# Shaping a two-helix minibinder against an AAA domain protein

A tryptophan on one of the target's helices marks this site, with an isoleucine and a leucine nearby and several acidic side chains around them. The target was an AAA domain protein from the Terrabacteria group, possibly a single domain of it, and the binder was a 66-residue miniprotein.

Target sequence: MKKLYLITGPMGVGKTTVGKLLSNTINKTAFIDGDWCIDIHPFIGNKETKGMAINNIIHMIRNYYHCSECNQIVLSWVMSINTVNKIMLSVSDLDLEIYNISLICDKESLAKRWHNDMKTEWRINELLEQSIQSIKSYNDRETSHVIDTSNLLPEQVVELIISKSY

Starting binder: MLSRRERRKERKLLRAADKYGRALFYQDLLAEAMINQDPEAERQFERVYGRITEKFRREVREILSE

Structure prediction before any mutation:
Amino acid sequence: MKKLYLITGPMGVGKTTVGKLLSNTINKTAFIDGDWCIDIHPFIGNKETKGMAINNIIHMIRNYYHCSECNQIVLSWVMSINTVNKIMLSVSDLDLEIYNISLICDKESLAKRWHNDMKTEWRINELLEQSIQSIKSYNDRETSHVIDTSNLLPEQVVELIISKSY
Amino acid sequence: MLSRRERRKERKLLRAADKYGRALFYQDLLAEAMINQDPEAERQFERVYGRITEKFRREVREILSE
Repeated sequence: MKKLYLITGPMGVGKTTVGKLLSNTINKTAFIDGDWCIDIHPFIGNKETKGMAINNIIHMIRNYYHCSECNQIVLSWVMSINTVNKIMLSVSDLDLEIYNISLICDKESLAKRWHNDMKTEWRINELLEQSIQSIKSYNDRETSHVIDTSNLLPEQVVELIISKSY
Repeated sequence: MLSRRERRKERKLLRAADKYGRALFYQDLLAEAMINQDPEAERQFERVYGRITEKFRREVREILSE
């Protein structure tokens, strides 16, 4: 049975780093960054373009699922419970074992990681407050495996994900 | 036809629009993550939204005054 890893969590928690590392650690694994699926110019984020992004993600998951060189698929994105559920429902006809994972950390770790990202200019400081507030929402998700990354290296987080799914 | 200086201003405006458009989109995604958890989070969301749009307007005014 092929596996689908849905990796979500507060903005700045390290979802992309963990997702990329996971995909490079397990053989025949595809990586999807949700940000790729709305990368239009000029950038416009609204109900329509978010719907487009979700449809692009679903399409990529389905294409990878049918590829014999892909045994696992990893998605990293900031997602609400409703978005995760929509993706899971939209691929429920596929024979996938789905791992719904929420990465969290304490607010001090989040702030430190936020300031270390020099290449993401749109992660302005005003968003840090919002991302900190979202930690509780991800920590409280009953339908996901929650991993506290406050004192873990990305490699250790990946090891925990693998131990849960194998 | 735009001068070299006008073209530089246009590029700066487009980069600012892209930067703040992405910031507002991700602010909305974070708000969705919290919407069923805490009504106070919605009020916080609106305050942060206002600060982001004000920062964008300020940056646009600075570029136009160059």

Every structure and binding outcome here came from a prediction model, and none was measured. In each round, a script made swaps in the parent, the best binder up to that point.

## Helix 1 and the edges of the site

In round 1, when M34L and R51E were introduced into the parent, predicted binding declined. Leucine kept the methionine's packing against target Q133 and S134. On helix 2, binder R51 had packed against target E126 and formed a salt bridge with E129, whereas glutamate only grazed E126. An acid facing two acids was a plausible cause, although the swaps were not separated.

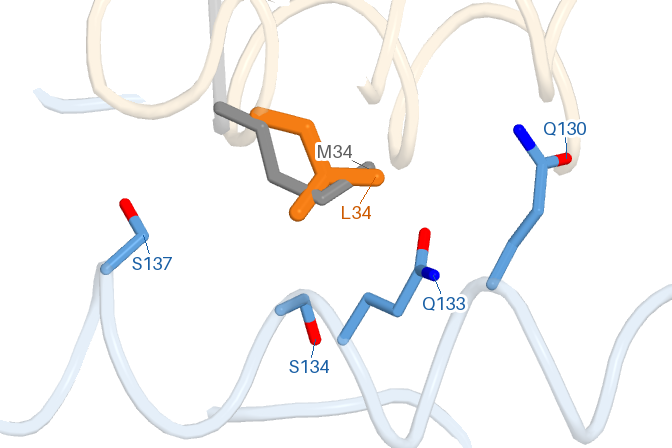
Binder M34L near target Q133 and S134, with the old side chain gray, the new one orange and target residues blue. Throughout, dashed lines are the polar contacts of just the one model drawn; the text follows the consensus of the predictions, so the two can differ.

In round 2, the D18S, F25D and R51M swaps sharply decreased the binder's predicted affinity. The model could no longer place it with confidence. Binder F25 had lain against target I38, F43, G45, K50 and W77, a largely nonpolar patch where a short, charged aspartate would be costly to bury. The other swaps may have contributed.

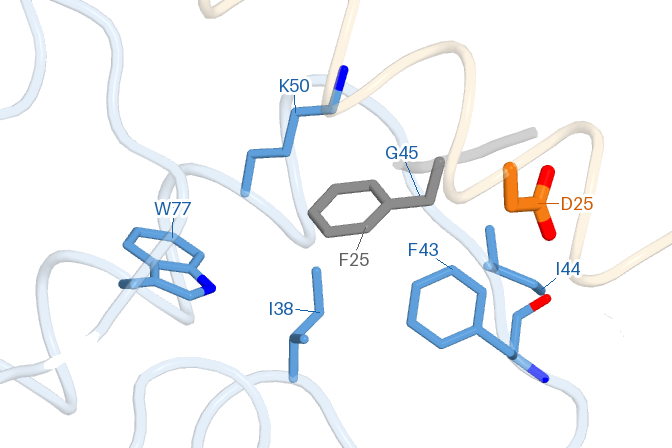
Binder F25D with target I38, F43, G45, K50 and W77.

In round 3, once Q27A and A33V were introduced, the design became a tighter binder in the model. Alanine gave up the glutamine's packing on target L127 and Q130, but a backbone hydrogen bond to Q130 appeared. Valine kept the contact with target Y138 and also reached S80, perhaps filling space that alanine had left open. Both swaps were carried forward.

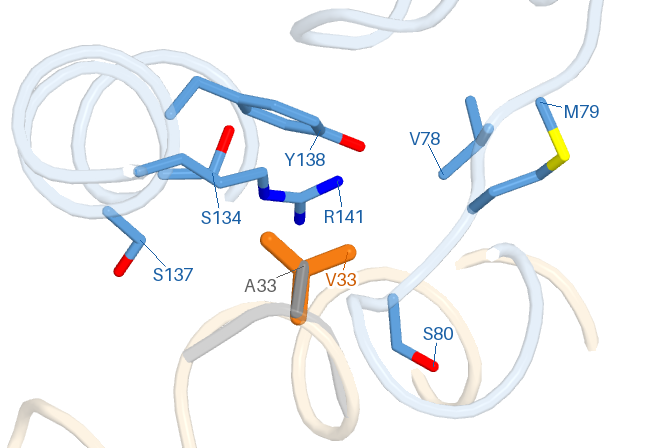
Binder A33V with target S80, Y138 and their neighbors.

In round 4, F25W, A31Y and V33L, placed together in the parent, shifted predicted binding unfavorably. Tryptophan and leucine touched the same target residues as their predecessors, and tyrosine found no lasting partner. The backbone hydrogen bond from binder A27 to target Q130 disappeared, so the added bulk may have unseated the helix.

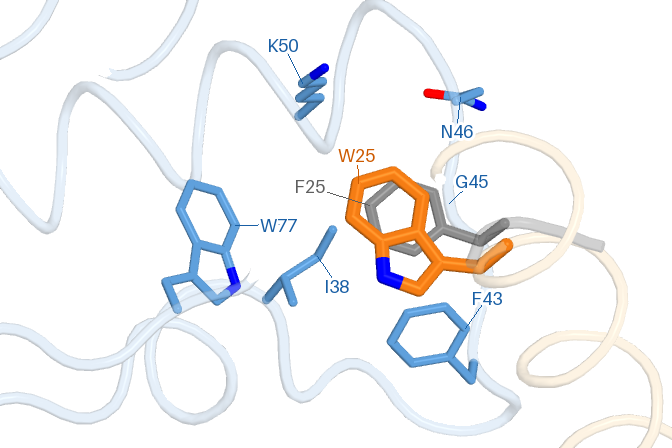
Binder F25W with target I38, F43, G45 and K50.

Round 5 brought A27Q and L29Y, and binding was expected to be much weaker. The restored glutamine touched target L127, but the backbone bond to Q130 was gone. Tyrosine lay against target K50, as leucine had. The starting binder had accommodated Q27, which cast some suspicion on the larger ring at 29, but the contacts did not explain so steep a drop.

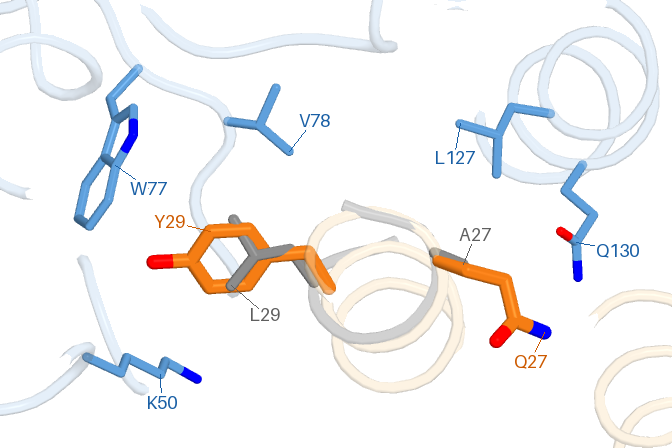
Binder L29Y and A27Q with target K50, W77, V78, L127 and Q130.

In round 6, the K19R, F25D and R51Q variant fell far short of the parent in predicted binding. Again no reliable bound arrangement emerged. In the parent, binder K19 had rested on target E121 and W122. Aspartate at 25 was common to this round and round 2, pointing to charge in the nonpolar patch, though both variants also lost binder R51.

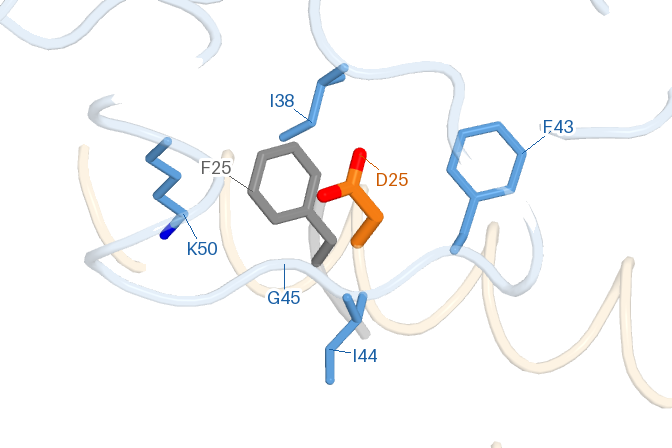
Binder F25D with target I38, F43, G45 and K50.

## Helix 2 and the aromatic contacts of helix 1

In round 7, when I52K alone was introduced, predicted binding declined steeply. Lysine still touched target I124, but binder K55 lost its packing and salt bridge with target E126. A charged residue probably suited this nonpolar spot poorly and may have disturbed the neighboring lysine.

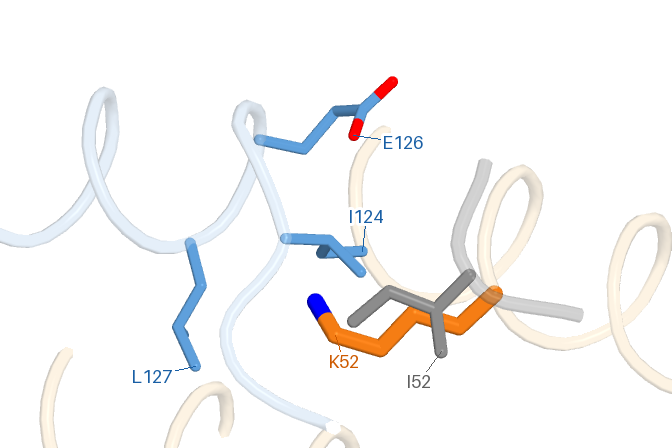
Binder I52K with target I124, E126 and L127.

In round 8, the F25M swap did not appreciably alter predicted affinity. Methionine kept target F43 and G45 but let go of I38 and K50, while binder D28 formed a salt bridge with that lysine. A flexible nonpolar chain apparently could stand in for the ring.

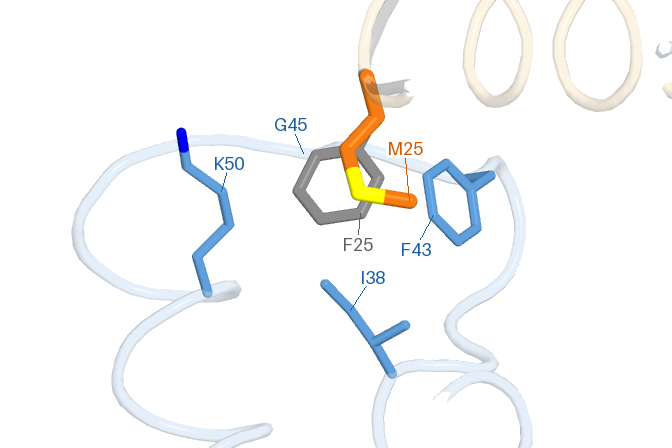
Binder F25M with target I38, F43, G45 and K50.

In round 9, once Y26F and V48N were introduced, the modelled binder was neither tighter nor weaker. Removing the hydroxyl cost a hydrogen bond to target D35, but the ring stayed on M11 and W122 and added L127. Asparagine hydrogen-bonded to target Q130 and the backbone of E126, residues that valine had only brushed. Gains and losses may have cancelled.

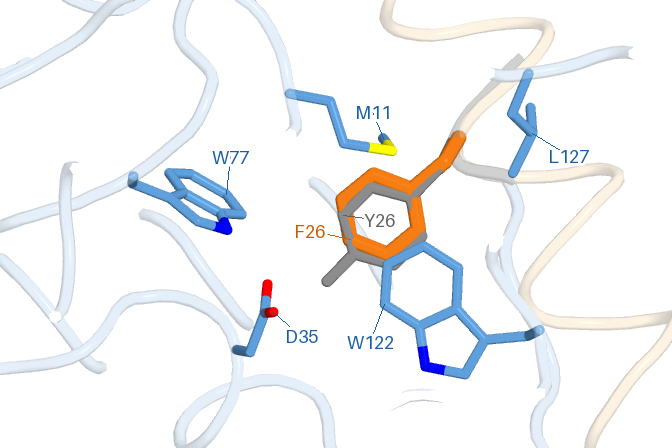
Binder Y26F with target M11, D35, W122 and L127.

In round 10, A27M left predicted binding about where it was. Methionine packed on target L127 and Q130 in place of the backbone hydrogen bond, while binder L30 lost touch with target M11 and S131. Position 27 evidently did not have to be small.

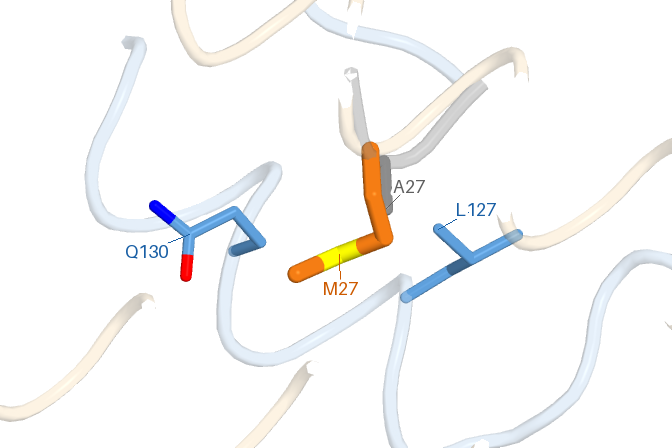
Binder A27M with target L127 and Q130.

In round 11, A23Q and E32R were expected to make binding neither stronger nor weaker. Glutamine packed on target W122 and I124, which alanine had hardly reached. Arginine replaced a salt bridge to target K50 with a close like charge and dropped a hydrogen bond to S80. Binder D28 paired with K50 instead, possibly softening the loss.

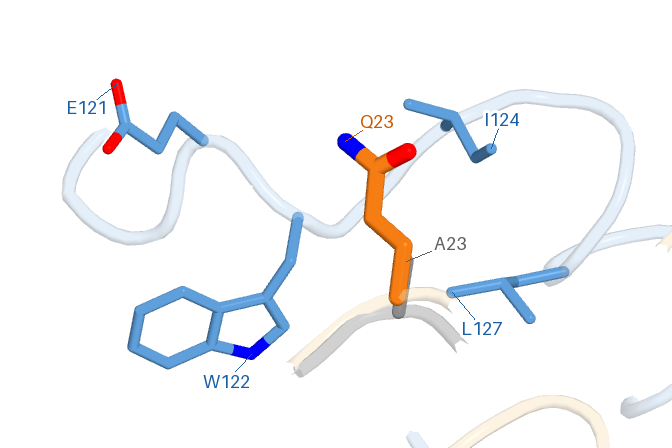
Binder A23Q with target W122, I124 and their neighbors.

## The target helix around Q130 and Q133

In round 12, the Q44L variant outperformed the parent in predicted binding. Near the start of helix 2, glutamine had packed only on target Q133, whereas leucine lay across E129, Q130 and Q133. These polar residues have carbon-rich stems, which probably offered leucine a surface to cover. Binder R47 also gained a salt bridge with target E129. Q44L was carried forward.

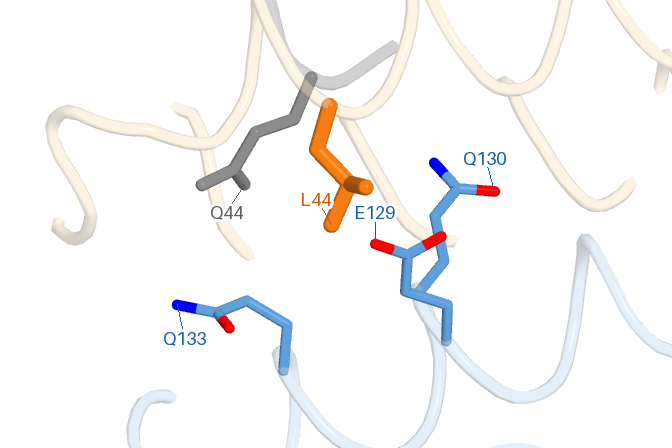
Binder Q44L with target E129, Q130 and Q133.

In round 13, when F25L was introduced, predicted binding held steady. Leucine kept target I38, G45 and K50 but no longer reached F43 or W77. As with methionine, nonpolar character seemed to matter more than aromaticity.

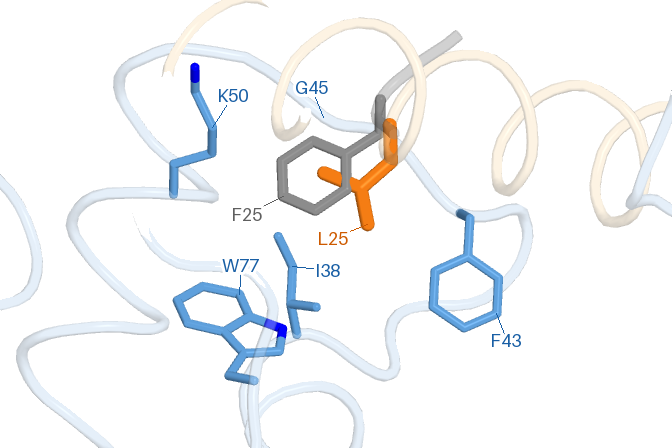
Binder F25L with target I38, F43, G45, K50 and W77.

In round 14, the Y26F and D38G swaps made little difference to predicted affinity. Phenylalanine again traded the bond to target D35 for contact with L127. Glycine in the binder's loop gave up a hydrogen bond to target Q133, while neighboring binder N36 and Q37 bonded to target S137 and the Q133 backbone. The tyrosine hydroxyl looked dispensable, though it was never removed alone.

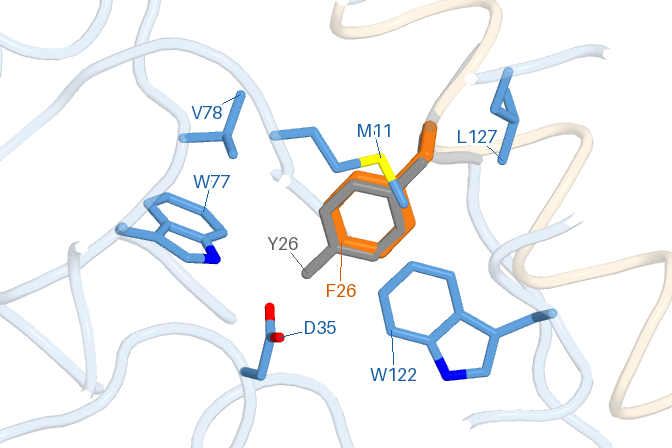
Binder Y26F with target M11, D35, V78, W122 and L127.

In round 15, once V33A and L44Q were introduced, the design became a weaker binder in the model. Both restored starting residues. Alanine lost target S80, glutamine only skimmed Q130 and Q133, and the salt bridge from binder R47 to target E129 vanished. This agreed with round 12 but did not isolate the value of valine.

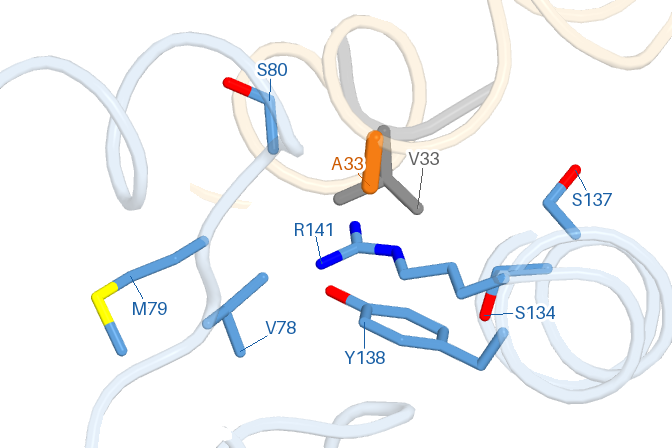
Binder V33A with target S80, Y138 and their neighbors.

## Around target W122 and I124

In round 16, R15D and R22K left predicted binding essentially unchanged. Aspartate lost the salt bridge to target E121. Lysine lost the one to target D39 but still packed on F43 and W122. Neither charge pair seemed essential, perhaps because water competes well for such partners.

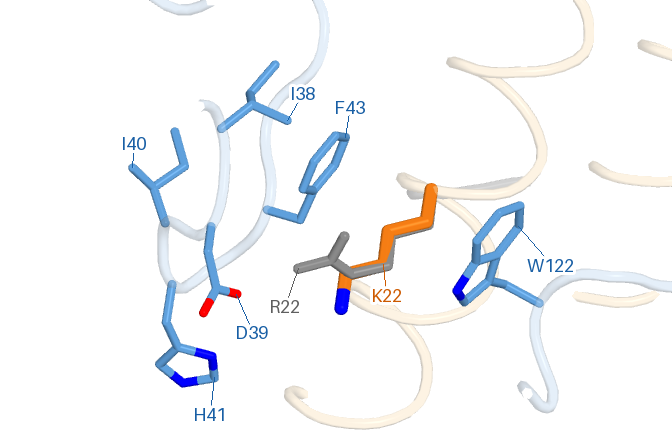
Binder R22K with target D39, F43 and W122.

In round 17, R22K, A23L and K55L were expected to make binding stronger. Lysine at 22 behaved as before. Leucine at 23 extended alanine's contact with target I124 to W122, and leucine at 55 exchanged a salt bridge with target E126 for packing on I124. Better nonpolar cover of this ridge was the likely reason, although no swap was tested singly. All three were carried forward.

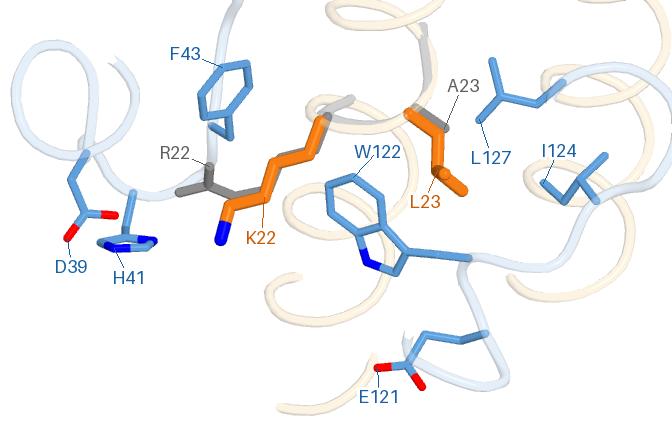
Binder R22K and A23L with target D39, F43, W122 and I124.

In round 18, the L23I variant underperformed the parent in predicted binding. Isoleucine kept target W122 and I124 and even added L127, but binder F25 lost target W77 and binder Y26 lost target V78. Branching close to the backbone may have nudged helix 1 out of its best fit, so the parent kept leucine.

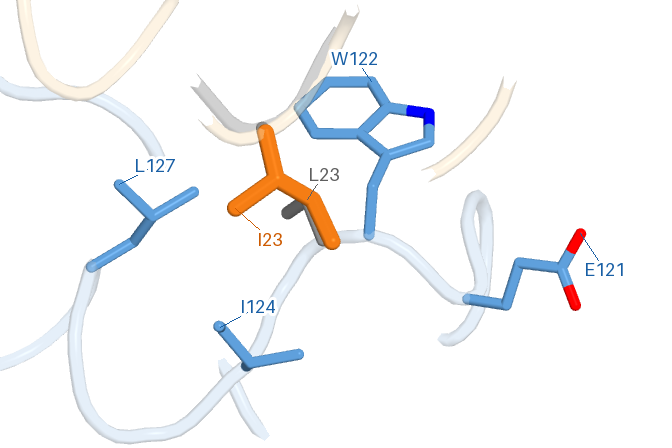
Binder L23I with target W122, I124 and L127.

## The whole interface

The best design was that of round 17, carrying R22K, A23L, Q27A, A33V, Q44L and K55L. It was predicted to bind far better than the starting binder, with a confidently modelled interface.

Final binder: MLSRRERRKERKLLRAADKYGKLLFYADLLAEVMINQDPEAERLFERVYGRITELFRREVREILSE

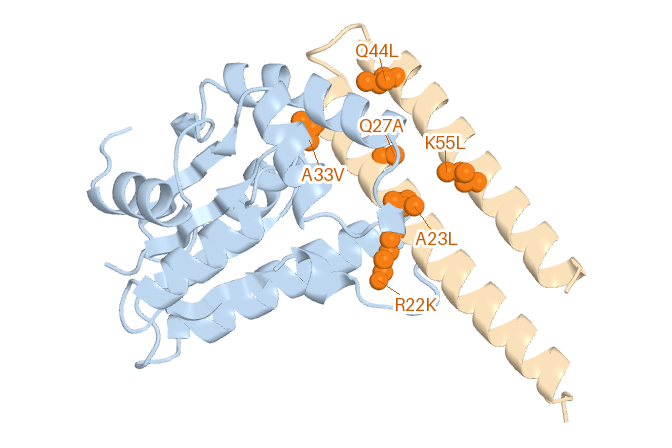
The final complex, with the target pale blue, the binder pale orange and side chains that differ from the start shown as orange spheres.

The predictions favored a nonpolar face on binder helix 1. Position 25 suited phenylalanine, leucine or methionine against the patch around target I38 and F43. Position 26 carried an aromatic ring against target M11 and W122, flanked by binder L29 and L30. Alanine at 27 and valine at 33 were favored as a pair.

Around target W122 and I124, the model preferred binder leucines at 23 and 55, with isoleucine retained at 52. Leucine at 44, facing target Q133, was the one gain traced to a single swap. The final binder also kept R47 and R51 opposite target E129 and E126, while salt bridges from binder positions 15 and 22 appeared expendable.

The predictions argued most directly against lysine at binder position 52 and isoleucine at 23. From combined swaps, they also cautioned against aspartate at 25, glutamate at 51, tyrosine at 29 and enlarging several helix 1 side chains at once.